# A nanobody against a bacterial family 51 glycosyl transferase protein

The starting design was a 126-residue nanobody (VHH) with no settled position on its target, a bacterial glycosyl transferase family 51 domain-containing protein. The modelling could not place it reliably, so none of its side chains had a known partner. All structures and effects described here came from computation, and none was measured.

Target sequence, possibly a single domain of the protein: MVVHSPYIWEILMQVPIKIQWEQLCDSVEKLELEIAQTDFPIPTPQMCKLLIVGEDHRFYEHLGVDLFALCRALWKTVFCGVRQGGSTIAMQFVRAVTGRYEKTWRRKFIEIFFAVRLTRYIPKDRLPILYLWIAYYGWGMNNFRQACTRLRINPKSINVFEAAKLVARLKYPEPGECGSEHLEKIQRRGRHLITLANTMSESLKSYGEIQNETF

Starting nanobody: EVQLVESGGGLVQAGDSLRLSCTASGRVFDFGYMAWFRQAPGKEREFVSVIRVSPEYIDYADSVRGRFSISADSAKNTVYLQMNSLKPEDTAVYYCAVKFGIRPYRLRNPDYYNHWGQGTQVTVSS

Predicted structure:
């Protein structure tokens, strides 16, 4: 027996989207202030490039949502039984800032709406830095500083292999007790990211004003 | 903590020009909007101009458009206000401010600016 409550849709709308947007804006403001005041090294352009090639390779082509990636993720979920996200860096950032990870279509639509709106206001070359700063890398690594500390990475001299392993943990967050199988997933992902970055088109390299750099 | 230091104020005659500078500490130009506000005695703080370096965004109050020019040197973390054709009505304390966040439509509202300098006096005699 299906029970229809007159309050179900009202419960789903308890926090108006406008208020949620203002809360996101406040959180981004606090984040930018934190980064402006700290002496701790921020994620490097190299690390940002690895993020882009691995998580959002159309980052400079879209306005906060990658419909091609979303359609591919739906295809794999429906026909292959594999849950994969079509999430852009902007969508991942919205999730990280808001802390909203519910697996509902309402939450996903709000996330998409905020990601599109967000990218009109934050310069595209800064959004990867903001996301990498607050991202979850695994147990005891709830942000970039904690990840560098736990992994004993010197943030002033991060090499490409260290950067790739950090970015790989965005897909494979390190558990508290990390077995060799999970570490191999991280390492395999890291090698893949480096390969992708080395074959990336010239336009992406020249946009960042990074001439003649190789990984 | 973000610190803002204004300089370049002074006493000038109507029709003269003056250039104000504001130097910020930290990574302000990487993430922020830099603005000039002014406050005449007995009046509320008034928007003058705002700049964001990347992507470039510049806006002016109608009362100063065409006379004032805002610019920035992100390498020196400094914003400039070139004030030409000064009028006695431009007499005020000029404040440098920075805003973080993603609400550019509120750039003229002083309540949305996170940090302020101490101000520099500009006096235009007739």
């Amino acid at each position: 027996m299906v029970v229809h409550s007159p309050y179900i849709w009202e419960i789903l709308m308890q926090v108006p989207i406008k208020i949620q947007w203002e809360q996101l804006c406040d959180s981004v403001e606090k984040l930018e202030l934190e980064i402006a005041q700290t002496d701790f090294p921020i994620p490097t352009p190299q690390m940002c490039k690895l993020l882009i090639v691995g998580e959002d390779h159309r980052f400079y082509e879209h306005l906060g949502v990658d419909l091609f990636a979303l359609c591919r993720a739906l295809w794999k979920t429906v026909f292959c039984g594999v849950r994969q996200g079509g999430s852009t860096i902007a969508m991942q950032f919205v999730r990280a800032v808001t802390g909203r990870y519910e697996k509902t279509w309402r939450r996903k639509f709000i996330e998409i709406f905020f990601a599109v709106r967000l990218t009109r206001y934050i310069p595209k070359d800064r959004l990867p830095i903001l996301y990498l700063w607050i991202a979850y890398y695994g147990w005891g690594m709830n942000n970039f500083r904690q990840a560098c500390t736990r992994l004993r990475i010197n943030p002033k001299s991060i090499n490409v292999f260290e950067a790739a392993k950090l970015v790989a943990r965005l897909k494979y967050p390190e558990p508290g007790e990390c077995g060799s199988e999970h570490l191999e997933k991280i390492q395999r992902r890291g090698r893949h990211l480096i390969t992708l970055a080395n074959t990336m088109s010239e336009s992406l390299k020249s946009y960042g004003e990074i001439q003649n750099e190789t990984f | 903590e973000v610190q803002l230091v204004e300089s370049g104020g002074g006493l000038v005659q109507a029709g003269d020009s003056l250039r104000l500078s504001c130097t910020a500490s930290g990574r302000v130009f990487d993430f922020g909007y830099m603005a000039w506000f002014r406050q005449a005695p007995g009046k509320e703080r008034e928007f003058v101009s705002v700049i964001r370096v990347s992507p470039e965004y510049i806006d002016y109050a109608d009362s100063v458009r065409g006379r004032f020019s805002i610019s920035a040197d992100s390498a020196k973390n400094t914003v400039y206000l070139q004030m030409n054709s000064l009028k006695p009505e431009d007499t005020a304390v000029y404040y440098c401010a920075v805003k973080f966040g993603i609400r550019p439509y509120r750039l003229r509202n002083p309540d949305y600016y996170n940090h302020w300098g101490q101000g520099t006096q500009v006096t235009v005699s007739s």

Residues are numbered sequentially along each chain, without an antibody numbering scheme. Every mutation was in the nanobody, and each mutant was built from and compared with the working design, the best one up to that point.

## 1. F100Y

This mutation added a hydroxyl to F100, a CDR3 residue with no established contacts. Predicted affinity was lower. The mutant could not be placed reliably either, leaving no contacts to explain the decline, and it was set aside.

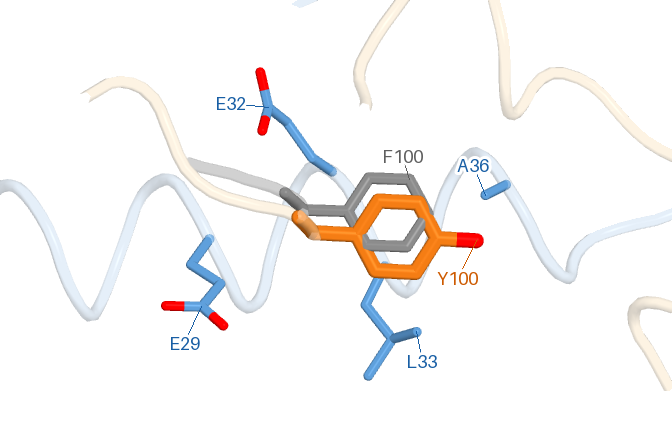
F100Y is shown near target E29, E32, L33 and A36, with the old side chain in gray, the new one in orange and target residues in blue. Each close-up shows one of several predicted models, with close polar atoms joined by dashes; some don't hold up in repeat predictions, and the text doesn't count them.

## 2. R103T

A short, neutral threonine replaced R103, another CDR3 residue with no assigned partner. The mutant had lower predicted affinity and was dropped. Its position remained uncertain, so the cost could not be traced to any particular interaction.

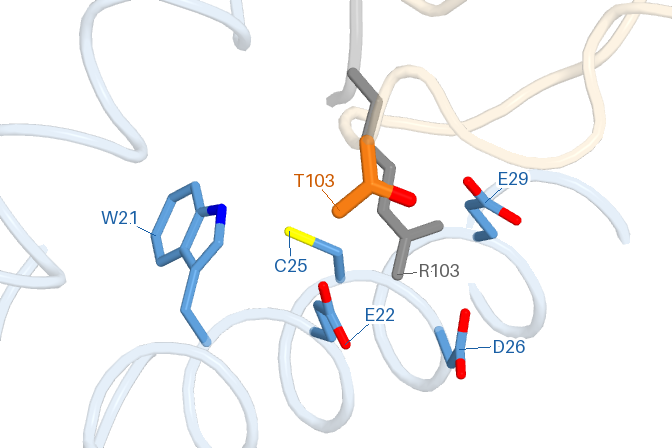
R103T is shown with target W21, E22, C25, D26 and E29.

## 3. I102Y

I102, also in CDR3 and without known contacts, became tyrosine. Predicted affinity was about the same, and the mutation was not kept. The nanobody did, however, take up a defined position, with Y102 lying against target E32, Y121, I122 and P123 and hydrogen bonding to E32. Why these contacts brought no net gain was unclear.

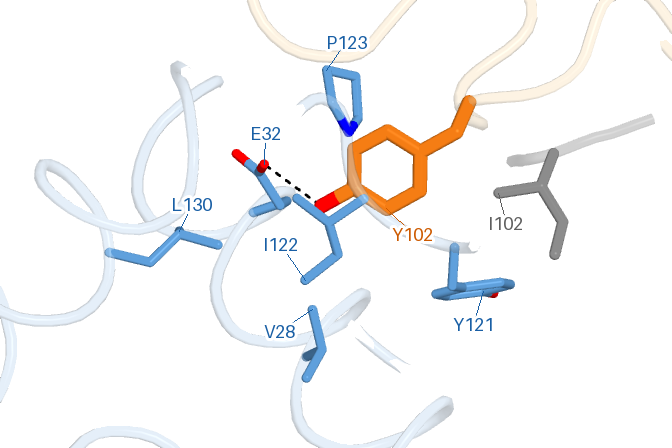
I102Y is shown with target V28, E32, Y121, I122, P123 and L130, with the old nanobody laid onto the new pose.

## 4. I102F

The same isoleucine, still without a defined partner, was changed to phenylalanine. Predicted affinity was much higher, and this mutant became the working design.

F102 nestled among target C25, V28, E29, E32, L118, Y121 and I122, while its backbone hydrogen bonded to E29 and E32. The ring thus occupied a largely nonpolar site between helical segments. Tyrosine had not packed against C25, V28 or L118, which suggested that the site suited an aromatic ring but was less accommodating of an added hydroxyl.

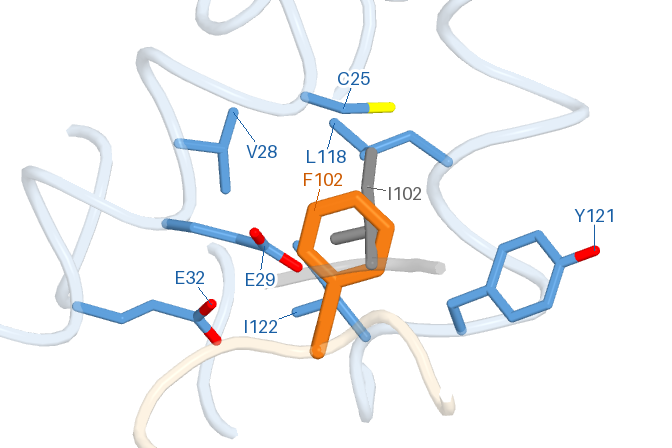
I102F is shown among target C25, V28, E29, E32, L118, Y121 and I122.

## 5. F100K

In the working design, F100 rested on target L33 and A36. Replacing it with lysine gave lower predicted affinity, and the mutant was discarded.

K100 found no lasting partner. In CDR1, R27 lost its hydrogen bonds to the target backbone at I35, A36 and T38, while nanobody P55 and P104 came against target Y121. A charged, flexible side chain was probably a poor cover for this nonpolar patch, and the distant changes suggested that the nanobody had shifted.

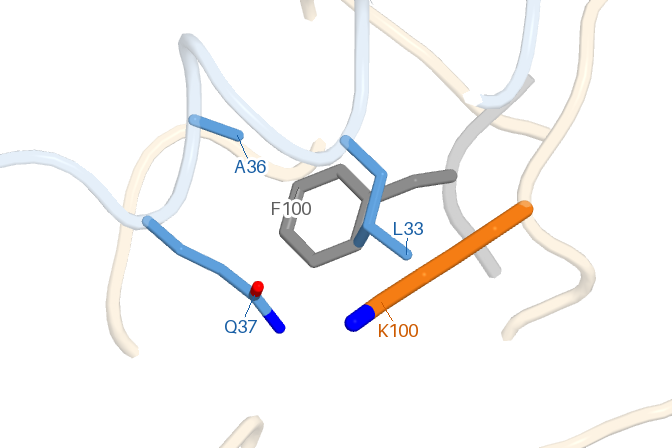
F100K is shown beside target L33, A36 and Q37.

## 6. S54T

S54 in CDR2, which only grazed target P123 and R126, gained a methyl group by becoming threonine. Predicted affinity was essentially unchanged. T54 made firmer contact with P123, apparently too small an addition to matter, and serine was retained.

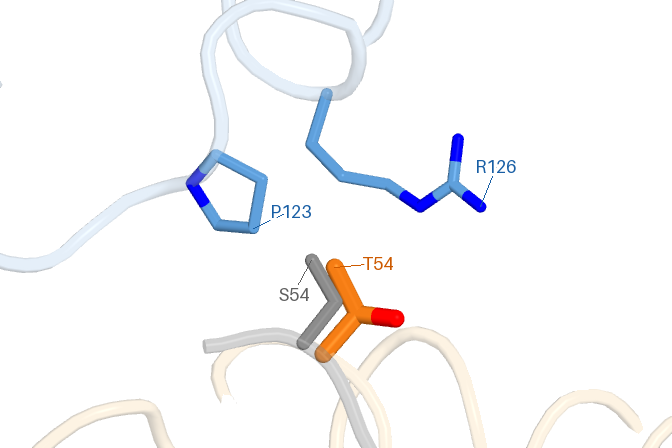
S54T is shown near target P123 and R126.

## 7. D30S + K99N + F100L + R103Q

D30 in CDR1 held target R126 through a salt bridge and a backbone hydrogen bond. In CDR3, K99 brushed target E29, and F100 lay on L33 and A36. R103 formed salt bridges with target E22, D26 and E29, packed against C25 and E29, and hydrogen bonded to E29 through its backbone.

With all four replaced, predicted affinity was far lower, and the mutant was rejected. It no longer had a reliable position. Removing charges that complemented the target was a plausible cause, although no single mutation could be blamed.

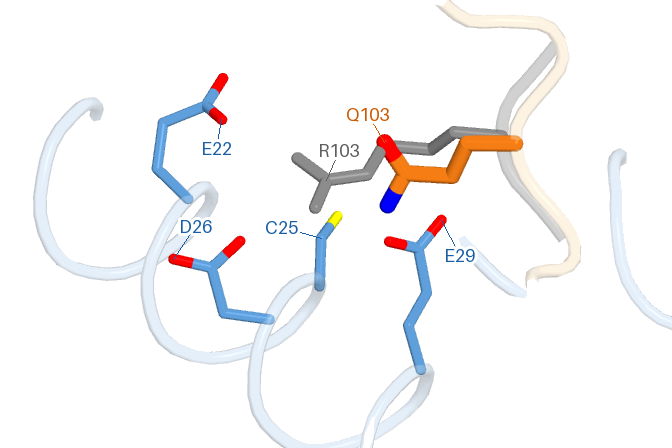
R103Q is shown with target E22, C25, D26 and E29, with the mutant laid onto the earlier design's pose.

## 8. S54N + F100I

This mutant put asparagine in place of S54, at the fringe of target P123 and R126, and isoleucine in place of F100, on L33 and A36. The pair gave much higher predicted affinity, and both were carried forward.

N54 lay against P123 and hydrogen bonded to target D125. I100 kept the contacts with L33 and A36 and added E32, while nanobody K99 gained a salt bridge with target E29. A compact branched side chain may have fitted the helix more closely than the ring, and the amide may have offered useful polar reach. Their separate contributions were not resolved.

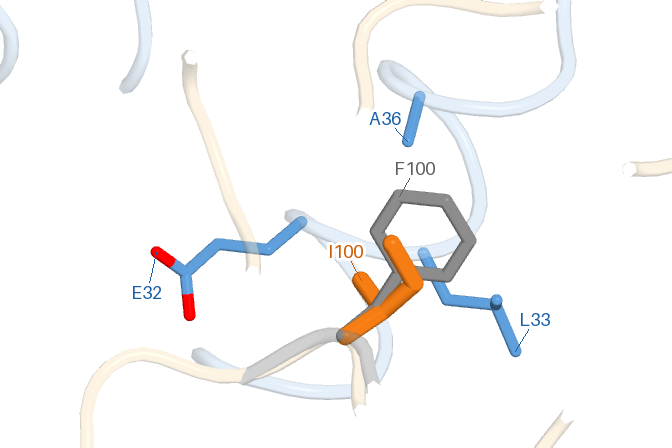
F100I is shown against target E32, L33 and A36.

## 9. R106G

R106 in CDR3 had no persistent contact with the target. When it was reduced to glycine, predicted affinity held roughly level, and the working design stayed as it was. G106 was equally detached, though nanobody D30 lost its backbone hydrogen bond to target R126. Unlike R103, this arginine appeared to contribute little.

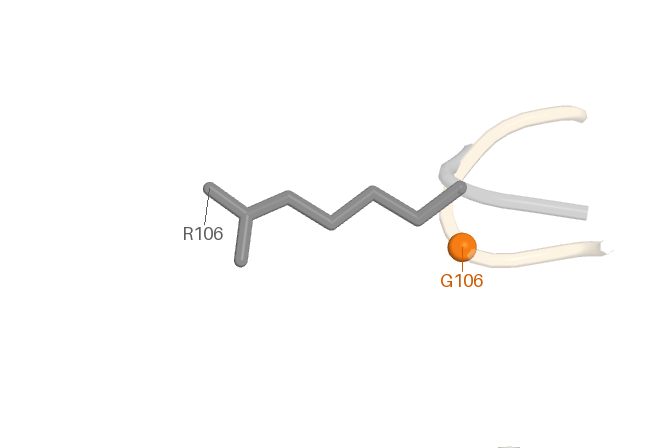
R106G is shown with no target residue close enough to be drawn.

## 10. D30N + I100L + R103K + H115Y

These mutations altered D30, paired with target R126; I100, seated on E32, L33 and A36; R103, bridging to E22, D26 and E29; and H115, a CDR3 residue skimming L33 and Q37. Far lower predicted affinity ruled the mutant out.

The nanobody again lost its defined position. Several substitutions were conservative on paper, but leucine branches differently from isoleucine, lysine lacks the guanidinium group of arginine, and asparagine lacks the charge of aspartate. Any of these differences, or the bulkier tyrosine, could have contributed.

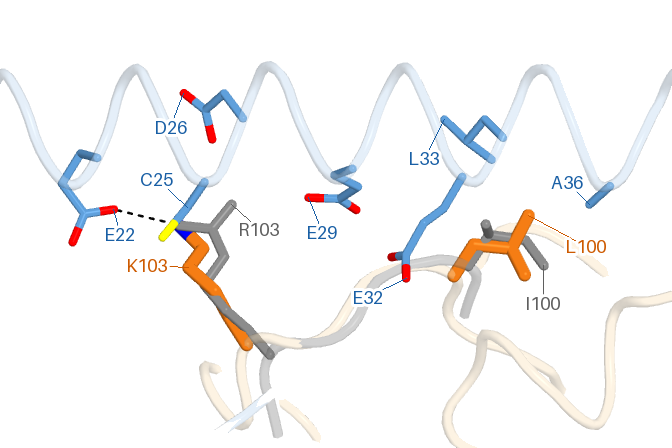
R103K and I100L are shown with target E22, C25, D26, E29, E32, L33 and A36.

## 11. P104R + N114H

Neither P104 nor N114, both in CDR3, touched the target consistently. Changing them to arginine and histidine made little difference to predicted affinity, and the pair was not adopted. R104 remained without a partner, while H114 reached target L33. That contact was either minor or offset by the replacement of the proline.

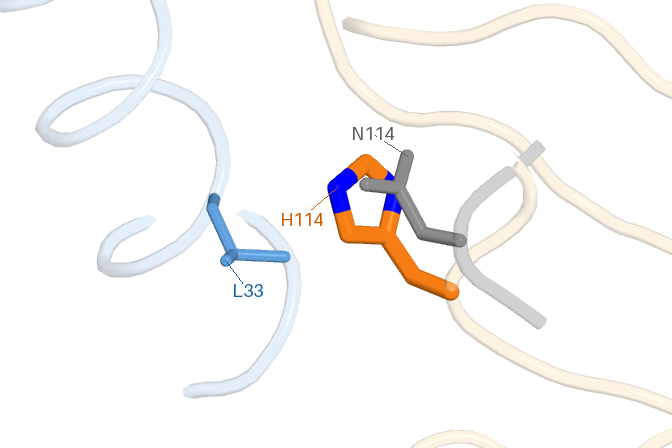
N114H is shown next to target L33.

## 12. G26S + D30L + N114H + H115S

In CDR1, G26 lightly touched target A36, and D30 made its salt bridge and backbone hydrogen bond with R126. In CDR3, N114 had no regular partner, and H115 skimmed target L33 and Q37. Predicted affinity was higher for the combined mutant, which became the working design.

L30 kept the backbone bond and packed against R126 in place of the salt bridge. H114 lay on L33, and neither serine made lasting contact. Nanobody R27 now packed against target A36 but lost its backbone bond to that residue and its contact with I42, while F31 also left A36.

An arginine offers nonpolar surface as well as charge, which may explain how leucine could partner R126. The gain belonged to the set as a whole, but it showed that a negative charge at position 30 was dispensable in this context.

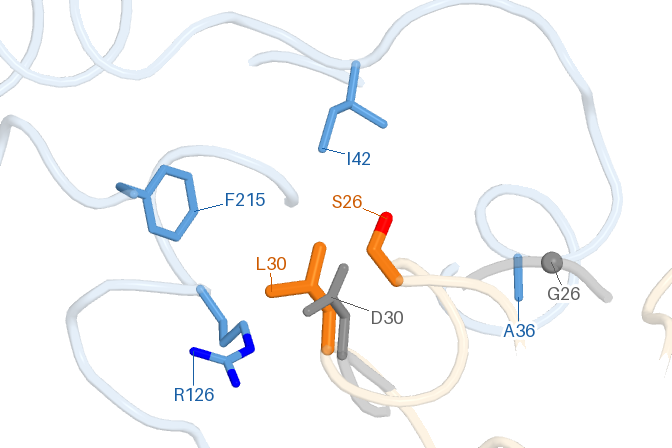
D30L and G26S are shown with target A36, I42, R126 and F215.

## 13. R27A

The side chain of R27 in CDR1 hydrogen bonded to the target backbone at I35, T38 and F40 and lay against A36. Truncation to alanine left predicted affinity lower, so arginine stayed.

A27 made no sustained contact. Where a helix gives way to a loop, as the target did here, backbone carbonyls are often free to accept hydrogen bonds. Arginine probably supplied both the reach and the donors to use them.

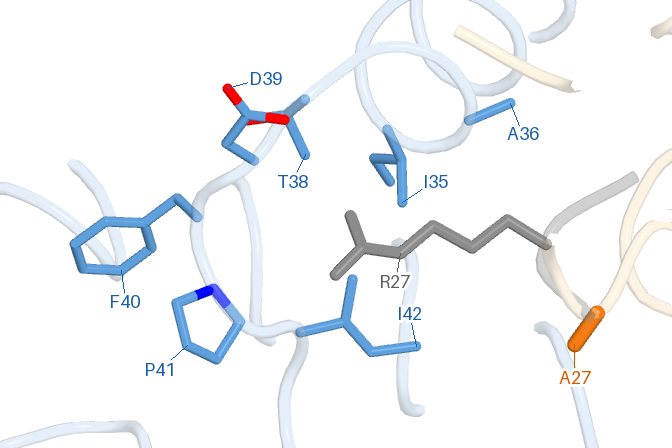
R27A is shown beside target I35, A36, T38, D39, F40, P41 and I42.

## 14. F31E

Glutamate replaced F31, a CDR1 residue that sat against target E32, I35 and L130. Predicted affinity was much lower, and the mutation was not kept.

E31 gave up those contacts and leaned on target R126 without forming a salt bridge. Nanobody R27 also lost its hold on I35, A36 and T38. A carboxylate was probably ill suited to a nonpolar patch bordered by an acid, and the ring may have helped to position the rest of CDR1.

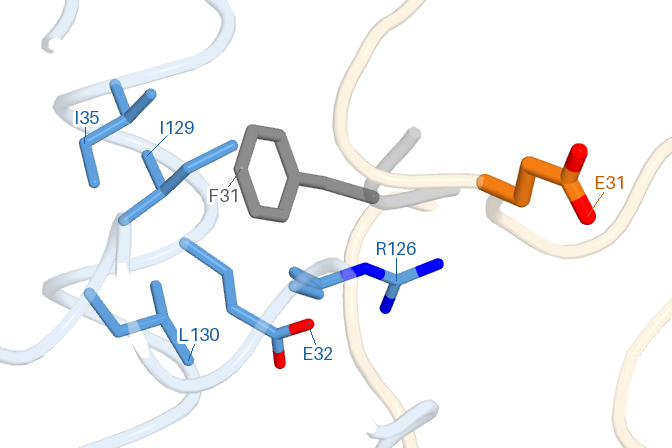
F31E is shown with target E32, I35, R126, I129 and L130.

## 15. R103K

Lysine alone was substituted for R103, which bridged to target E22, D26 and E29 and lay along C25 and E29. The result was far lower predicted affinity, and arginine was retained.

K103 preserved the packing and the backbone hydrogen bond to E29, but the salt bridges disappeared. Positive charge alone was evidently insufficient. The broad guanidinium group could probably engage acids on successive helical turns in a way that a single ammonium group could not. This mutation may also have contributed to the decline of mutant 10.

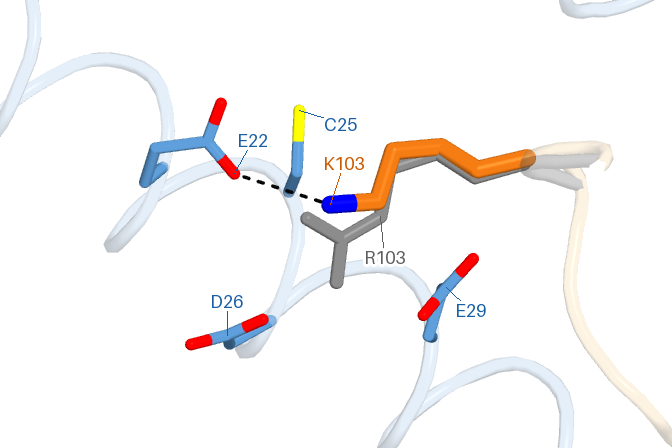
R103K is shown facing target E22, C25, D26 and E29.

## The final design

The best design overall was mutant 12, carrying G26S + D30L + S54N + F100I + I102F + N114H + H115S. Its predicted affinity was much higher than that of the starting nanobody, and its interface was modelled with confidence.

Final nanobody: EVQLVESGGGLVQAGDSLRLSCTASSRVFLFGYMAWFRQAPGKEREFVSVIRVNPEYIDYADSVRGRFSISADSAKNTVYLQMNSLKPEDTAVYYCAVKIGFRPYRLRNPDYYHSWGQGTQVTVSS

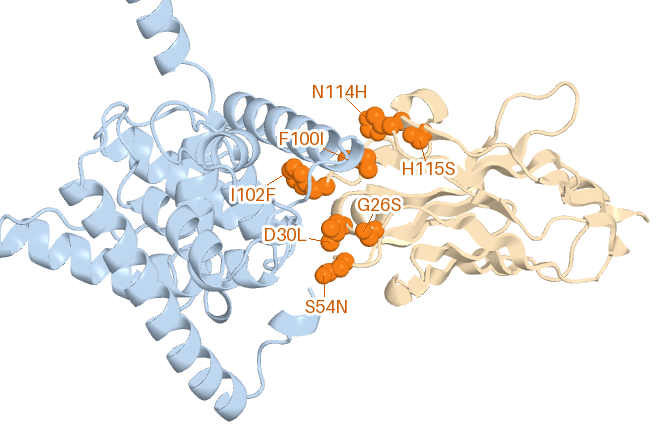
The whole final complex is shown with the target in pale blue, the nanobody in pale orange and side chains that differ from the start as orange spheres.

## What this target wants from a binder

The predictions favored a binder laid along the target's helical face from E22 to Q37, reaching across to the stretch from L118 to L130. CDR3 supplied the core: phenylalanine at 102 in the largely nonpolar site around target V28, L118 and I122, and arginine at 103 against the acids E22, D26 and E29. Position 100 did best with a nonpolar side chain over target L33 and A36, with isoleucine supported only in combination with N54.

In CDR1, the predictions favored phenylalanine at 31 against target I35 and L130, and arginine at 27 to bond with the target backbone at I35, T38 and F40. Nanobody L30 on target R126, N54 and P55 on P123, H114 on L33, and a backbone bond from E1 to Q37 completed the interface, though their individual worth was not established. Positions 104 and 106 appeared tolerant of change.

The predictions argued against lysine at 100, glutamate at 31, truncation at 27, and replacing R103, even with lysine. They also disfavored tyrosine relative to phenylalanine at 100 and 102, so chemical similarity was an unreliable guide at the core of this interface.